Shaping a nanobody against a SWIB/MDM2 domain

The binder covers a mostly helical surface, edged by loops, on a SWIB/MDM2 domain-containing protein from Sphingomonadales. Every effect on binding reported here comes from computation rather than experiment, as does every structure.

The target sequence: MAKQVKVDKTNPDAVHQQIEVSPELAAVVGEGPMARGEVVSKIWDYIRKHKLQAEDDGREIEPDETLAKVVGDKRLSMFQMTAKVNAHIRSPGQEGGGKR

The starting nanobody, with 125 residues: QVQLQESGGGTVQPGGSLKLSCSAAPELNFSWFDAGWFRQAPGQEREFVAGINWGGRRTYYADSVKGRFTISRDNAMNAVYLQMNSVKAEDTAVYYCAARPPGGPLSDEDEYYYWGQGTQVTVSS

A model of the two together, with the target as the first chain:
């Protein structure tokens, strides 16, 4: 990203933290480690690519089989989806860690 | 319905300043969304004012407010702000906060799926 400088001198905040993702989430966003903010961008890329917003209400997500392993198979709001995706992100104390 | 809540509206004199706030409940993690401010004056179509991406590093302004208004966000507080400086009579409007999935032009009103109820700003001498 040209000209963008991430500010990472404070405590590790959620956006800058290198994290691992569950195998289920990795099928959607790719394997970790990655910055937490990259998960945000990649899940929306997946949703748009696969046209998972409901035709009658763009605020709702209709998961495909792959995304359903992360957020469940029922239609849900964009906000409800973000809570479920967070459960698939490993922050401090991460399973397997995001380190090399 | 999941709601964004604007606050800080009121009456301000021309040349004055006002700061608008927009907050969301914690289950609605605002840091996952791009945000924008829109406004609608009586008898006018709603228009884009300012937008900010989910990380806070990219902003975009309507020409009519550029240099006078500043959009910002505080993801720890789950909030977005609009600092209005050097206000003019034509800034009188209801101001709406809105959220959209990340990506694409911040000014694209059709991509904003969640909206607040609006807060009135009145610029009067």
């Amino acid at each position: 990203m040209a000209k963008q400088v991430k500010v990472d001198k404070t405590n590790p905040d959620a956006v800058h933290q290198q994290i691992e993702v569950s195998p289920e989430l990795a099928a959607v966003v790719g394997e970790g480690p990655m910055a937490r903010g990259e998960v945000v961008s990649k899940i929306w890329d997946y949703i748009r690519k696969h046209k998972l917003q409901a035709e009658d209400d763009g605020r709702e997500i209709e998961p495909d089989e792959t995304l359903a392993k992360v957020v469940g198979d029922k239609r849900l709001s964009m906000f409800q989806m973000t809570a479920k995706v967070n459960a698939h992100i490993r922050s401090p104390g991460q399973e397997g860690g995001g380190k090399r | 319905q999941v709601q964004l809540q604007e606050s800080g509206g009121g009456t301000v004199q021309p040349g004055g300043s006002l700061k608008l706030s927009c907050s969301a409940a914690p289950e609605l993690n605002f840091s996952w969304f791009d945000a924008g401010w829109f406004r609608q004056a009586p008898g006018q179509e709603r228009e884009f004012v300012a937008g900010i991406n989910w990380g806070g590093r990219r902003t975009y302004y309507a020409d009519s407010v550029k240099g006078r208004f500043t959009i910002s966000r505080d993801n720890a507080m789950n909030a977005v702000y609009l600092q209005m400086n050097s206000v003019k009579a034509e800034d009188t409007a209801v101001y709406y906060c809105a959220a959209r999935p990340p990506g694409g032009p911040l000014s694209d009103e059709d991509e904003y799926y969640y909206w607040g109820q609006g807060t009135q700003v009145t610029v009067s001498s």

Numbering runs sequentially along each chain, with no antibody scheme. All substitutions are in the binder, and each candidate is compared with the parent sequence, the best design so far.

Q: In binder loop CDR2, W54 lies against target V15 and G37; in CDR3, G103 grazes target R48. W54H+G103Q: keep or toss, by predicted binding?

A: Either; predicted binding is about the same, so the parent stays. H54 meets target G37 and V40 and hydrogen-bonds to S41, while Q103 bonds to target S41, D45 and R48. These bonds may only repay the cost of taking polar groups out of water.

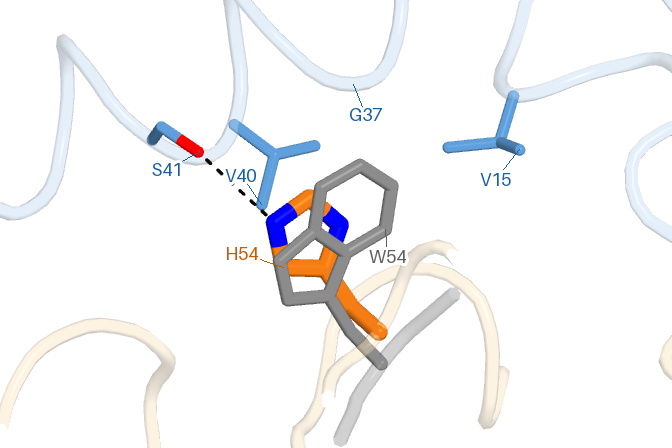
W54H with target V15, G37, V40 and S41, with the old side chain gray, the new one orange and the target blue. In every panel, a dashed line is a polar contact in that particular model; the description keeps to bonds found in a majority of the models.

Q: Binder R57 (CDR2) brushes target H16, and Y113 (CDR3) rests on target G58, R59 and M78. Can R57F+Y113L out-bind the parent sequence in the model?

A: No, it is predicted to tie and is set aside. F57 finds target V15, while L113 keeps R59 and M78 but leaves G58. A small hydrophobic gain may offset a small loss.

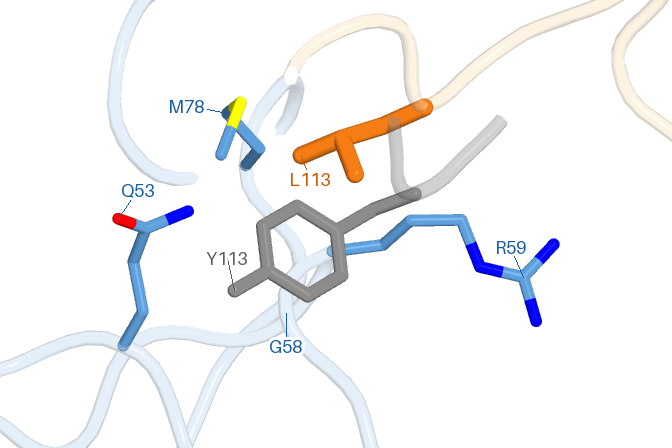
Y113L with target Q53, G58, R59 and M78.

Q: Binder N29 (CDR1) skims target F79, and R100 (CDR3) sits near the like charge of target R48. How does N29Y+R100L affect predicted affinity?

A: Predicted affinity decreases. Y29 reaches target T82, A83 and N86, and L100 removes the charge pairing without making a lasting contact. However, binder P101 loses its backbone hydrogen bond to target R48. The contacts do not clearly explain the decline.

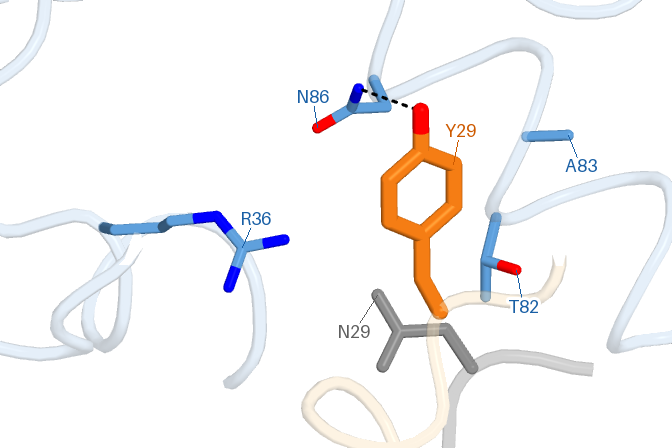
N29Y with target R36, T82, A83 and N86.

Q: Binder F33 (CDR1) leans on target M78 and F79, and G103 is at the edge of target R48. Would F33I+G103T be a stronger or a weaker candidate, as modelled?

A: Weaker, it seems. T103 hydrogen-bonds to target R48, but I33 retains only F79 and the binder shifts. A branched side chain may cover this hydrophobic patch less well than a flat ring, though threonine could also disturb CDR3.

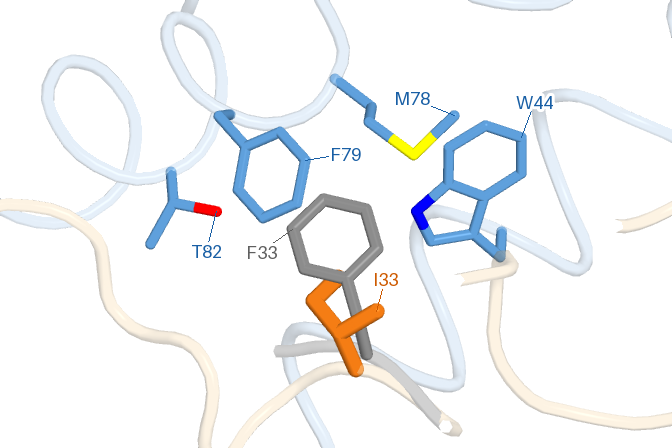
F33I with target W44, M78, F79 and T82.

Q: Binder F33 and Y114 (CDR3) share target M78 and F79, with Y114 also on R59. Binder P101 touches target W44 and M78, and its backbone bonds to R48. Is predicted binding lost with F33N+P101Q+Y114W?

A: Yes, predicted binding declines sharply, and the model cannot place the binder reliably. Putting polar amides and a larger ring around target M78 probably spoils the hydrophobic fit, but no single substitution can be blamed.

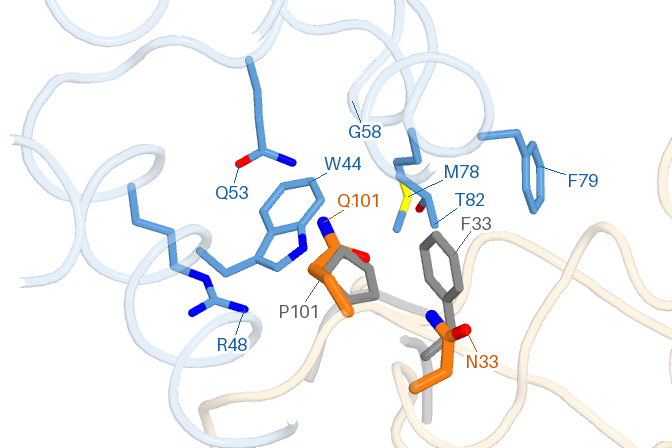
P101Q and F33N with target W44, R48, M78 and F79.

Q: Binder R57 just reaches target H16. Binder P102 (CDR3) nestles against target V40 and W44, its backbone bonded to R48. Is R57P+P102F likely to make the binder stickier?

A: No, it is predicted to be far less sticky, with no dependable arrangement of the complex. Phenylalanine may be too large beside target W44, or proline may distort CDR2.

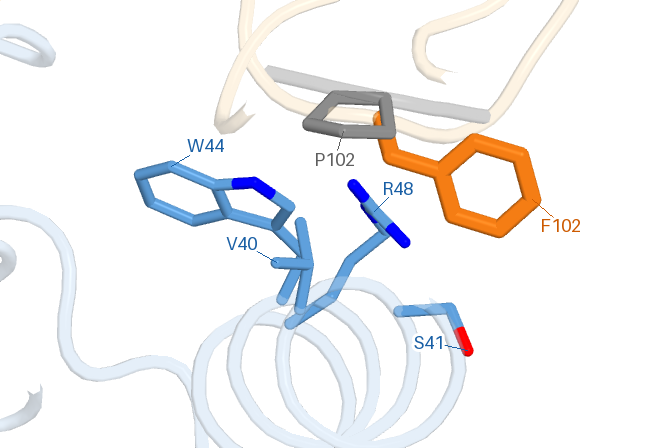
P102F with target V40, S41, W44 and R48.

Q: Binder R57 and G103 lightly touch target H16 and R48 respectively, while Y113 covers target G58, R59 and M78. R57S+G103T+Y113L: keep or toss, by predicted binding?

A: Toss; predicted binding worsens. S57 has no stable contact, T103 bonds to target R48, and L113 moves onto W44 and M78. The binder shifts, and its P101 and P102 lose their backbone bonds to R48. Both G103T candidates have shifted, suggesting that threonine fits this loop poorly.

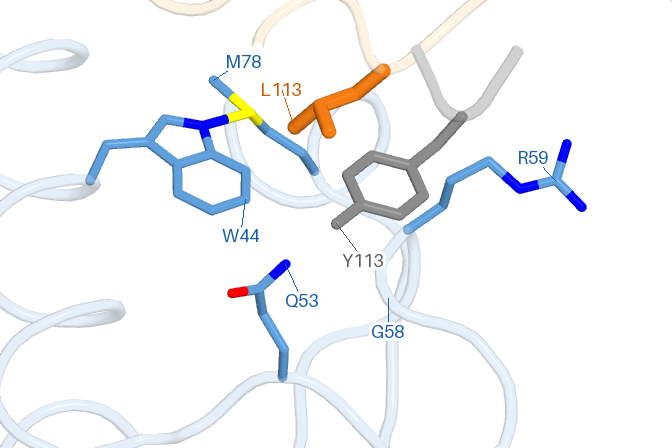
Y113L with target W44, Q53, G58, R59 and M78.

Q: Binder W54 contacts target V15 and G37. Binder P101 meets target W44, M78 and R48, and G103 grazes R48. Can W54N+P101Y+G103D out-bind the parent sequence in the model?

A: No, it is predicted to fall short. N54 only skims target V15, Y101 keeps W44 and M78, and D103 bonds to S41. The backbone bonds from binder positions 101 and 102 to target R48 disappear, which, with the reduced packing at 54, may explain the drop.

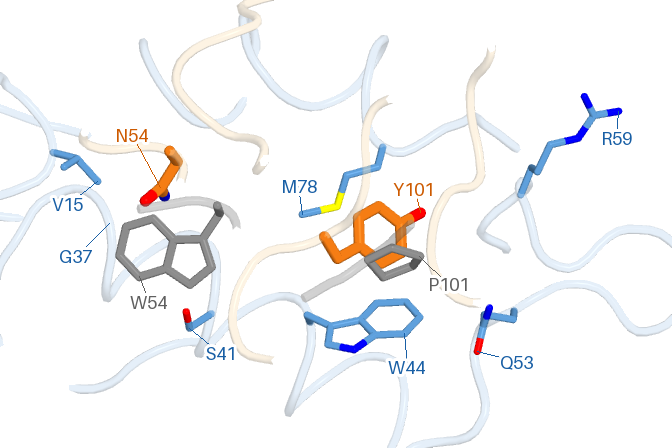
P101Y and W54N with target V15, G37, W44 and M78.

Q: Binder W54 rests on target V15 and G37, and G55 (CDR2) has no regular partner. Binder P102 sits against target V40 and W44 and bonds to R48. How does W54H+G55S+P102V affect predicted affinity?

A: Predicted affinity increases, and this becomes the parent sequence. H54 bonds to the backbone of target G37 and touches V40, while S55 stays free. V102 adds target S41 and keeps the R48 bond, although binder P101 loses its own. Compact side chains plausibly suit this helix face, but the credit is shared.

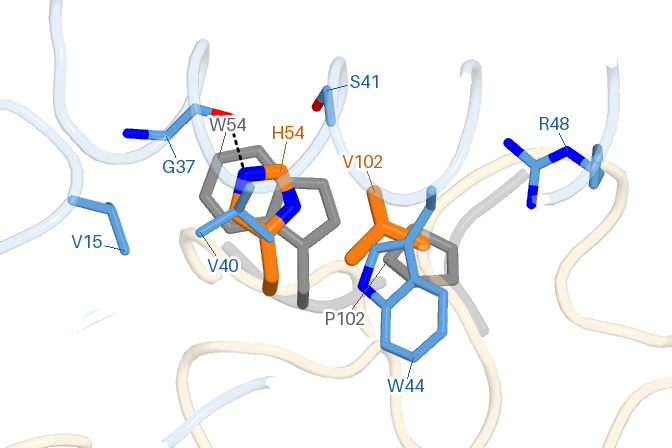
P102V and W54H with target G37, V40, S41, W44 and R48.

Q: Binder F33 now spans target W44, M78, F79 and T82, and P101 meets W44 and M78. Binder Y114 lies on target R59, M78 and F79, bonding to the R59 backbone. Would F33S+P101G+Y114N be stronger or weaker, as modelled?

A: Much weaker, it seems, and its position on the target is uncertain. These smaller residues probably strip away the nonpolar cover around target M78, and glycine may loosen CDR3.

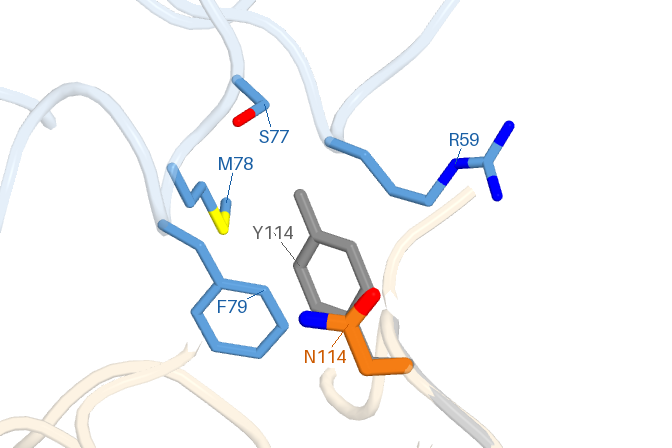
Y114N, laid onto the parent's pose, with target R59, S77, M78 and F79.

Q: Binder R57 now hydrogen-bonds to target H16. Binder Y114 bonds to the backbone of target R59 and touches M78 and F79. Is predicted binding lost with R57K+Y114F?

A: No, predicted binding is gained, and both substitutions enter the parent sequence. K57 has no persistent contact, and F114 keeps target R59, M78 and F79 without the hydrogen bond. The ring seems to matter more than its hydroxyl, though the contacts leave the gain unexplained.

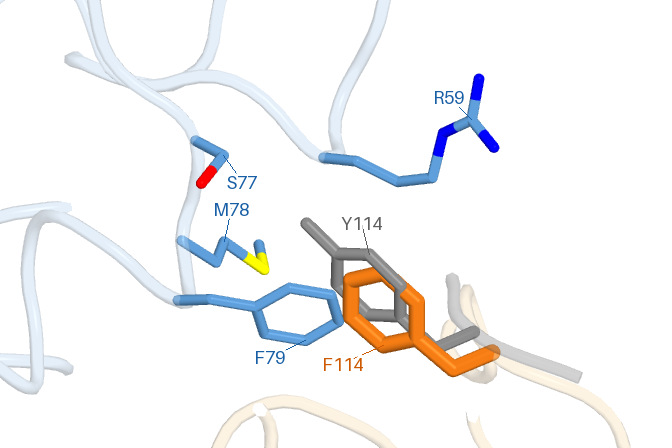
Y114F with target R59, S77, M78 and F79.

Q: Binder S31 (CDR1) brushes target R36 and V40. Binder Y113 bonds to target Q53 and covers G58, R59 and M78, while F114 meets R59, M78 and F79. Is S31W+Y113T+F114Y likely to make the binder stickier?

A: No, it is predicted to be much less sticky. W31 reaches target V15, R36 and V40, and Y114 bonds to the backbone of R59 and M78. But T113 loses the Q53 bond, and binder H54 loses V40 and its G37 bond. The bulky tryptophan may be crowding H54.

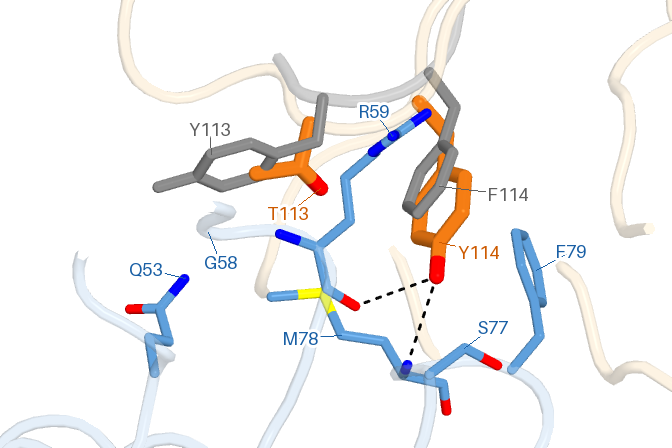
F114Y and Y113T with target Q53, R59, M78 and F79.

Q: Binder L28 (CDR1) touches target F79, and P101 meets target W44 and M78. Binder V102 rests on target W44 and bonds to R48. L28I+P101L+V102M: keep or toss, by predicted binding?

A: Toss; predicted binding worsens greatly, and no trustworthy complex emerges. All the new residues are hydrophobic, so shape is the likelier problem: longer side chains may not fit beside target W44.

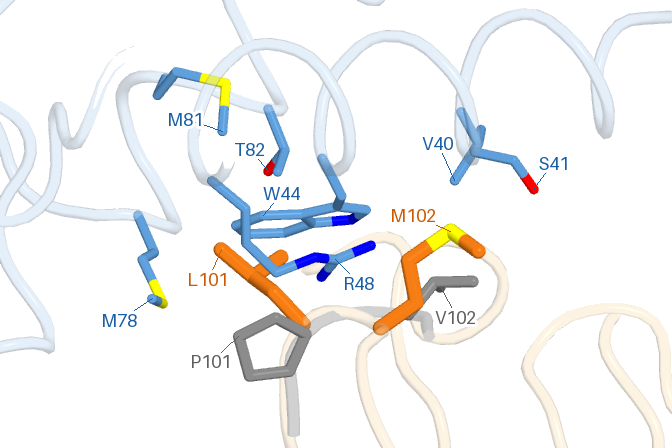
V102M and P101L, laid onto the parent's pose, with target V40, W44, R48 and M78.

Q: Binder E27 (CDR1) lies against target F79. Binder V102 meets target W44 and R48, and G103 grazes R48. Can E27I+V102I+G103E out-bind the parent sequence in the model?

A: No, it is predicted to fall far short, and the binder's placement is unclear. Enlarging adjacent CDR3 residues may overcrowd the loop, even though glutamate could in principle pair with target R48. E27I may also contribute.

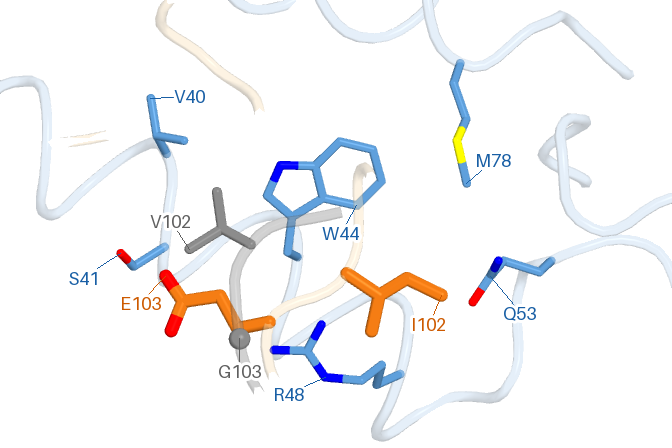
V102I and G103E, laid onto the parent's pose, with target V40, S41, W44 and R48.

Q: Binder F33, Y113 and F114 surround target M78, with F33 also on W44, F79 and T82, Y113 on Q53, G58 and R59, and F114 on R59 and F79. How does F33L+Y113L+F114Y affect predicted affinity?

A: Predicted affinity decreases steeply, leaving no convincing binding mode. Earlier designs tolerate L113 and Y114, so suspicion falls on F33L, although losing two rings together may be what matters.

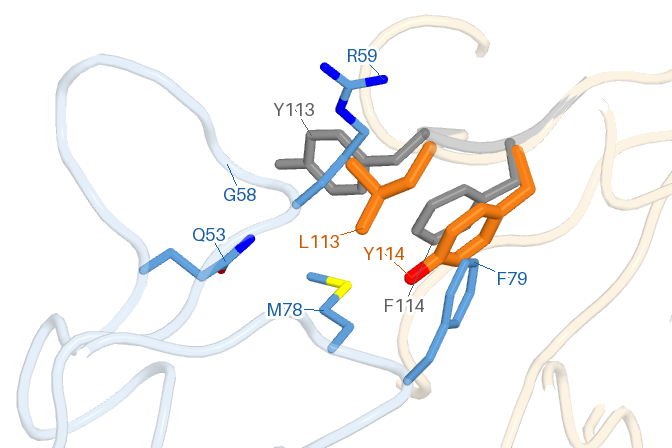
Y113L and F114Y, laid onto the parent's pose, with target Q53, R59, M78 and F79.

Q: Binder S31 makes only glancing contact with target R36 and V40. Would S31L be a stronger or a weaker candidate, as modelled?

A: Stronger, it seems, and it becomes the parent sequence. L31 settles against target V15 and R36, while binder V102 regains target V40. This substitution earns the credit alone. Leucine probably buries nonpolar surface without the crowding suspected for tryptophan.

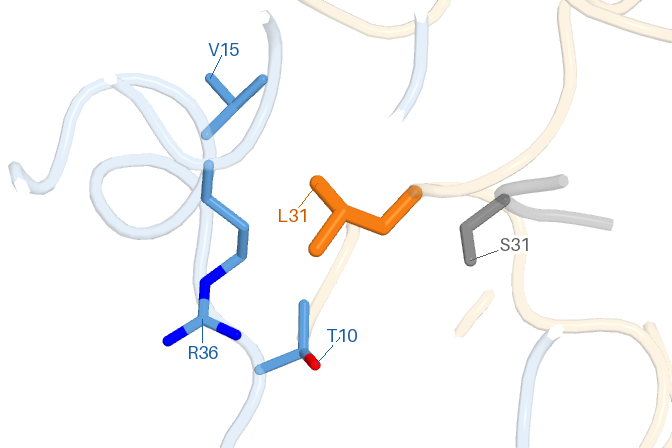
S31L with target T10, V15 and R36.

Q: Binder G56 (CDR2) has no consistent contact, and R100 remains near the positive charge of target R48. Is predicted binding lost with G56D+R100I?

A: No, predicted binding is preserved, and the parent stays. Neither new residue engages the target, while binder L31 loses target R36 and H54 loses its G37 bond. Any relief of charge repulsion appears small or is cancelled.

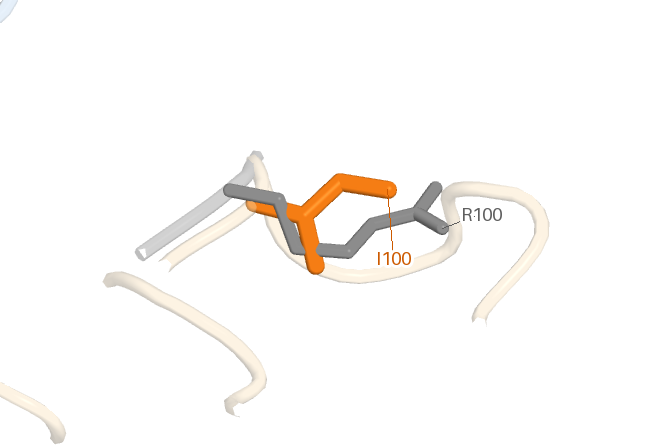
R100I, with no target residue close enough to be drawn.

The best design overall carries S31L+W54H+G55S+R57K+P102V+Y114F. It is predicted to bind far better than the starting nanobody, through a confidently modelled interface.

The final sequence: QVQLQESGGGTVQPGGSLKLSCSAAPELNFLWFDAGWFRQAPGQEREFVAGINHSGKRTYYADSVKGRFTISRDNAMNAVYLQMNSVKAEDTAVYYCAARPVGGPLSDEDEYYFWGQGTQVTVSS

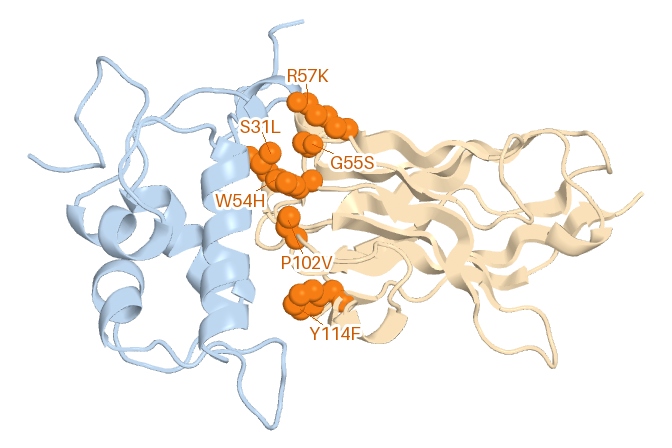
The final complex, with the target pale blue, the binder pale orange and the side chains that differ from the start as orange spheres.

The predictions favor a close hydrophobic fit around target V40, W44, M78 and F79. Binder W32, never varied, spans target V40, I43, W44, T82 and V85. Around target M78, the favored set is phenylalanine at binder 33 and 114, proline at 101 and tyrosine at 113, which also bonds to target Q53. Every candidate replacing F33 or P101 does worse, though always alongside other substitutions.

Along target G37, V40 and S41, the predictions favor a hydrogen-bonding histidine at binder 54 and a compact valine at 102, whose backbone holds target R48. Binder 103 is safest as glycine, though glutamine is tolerated. A medium hydrophobic residue at binder 31, against target V15 and R36, gives the one predicted gain traced to a single substitution.

The predictions argue against enlarging binder 101 or 102, removing several rings around target M78, and adding peripheral contacts at the expense of central ones. Extra hydrogen bonds, or removal of the like charge at binder 100, do not reliably improve predicted binding.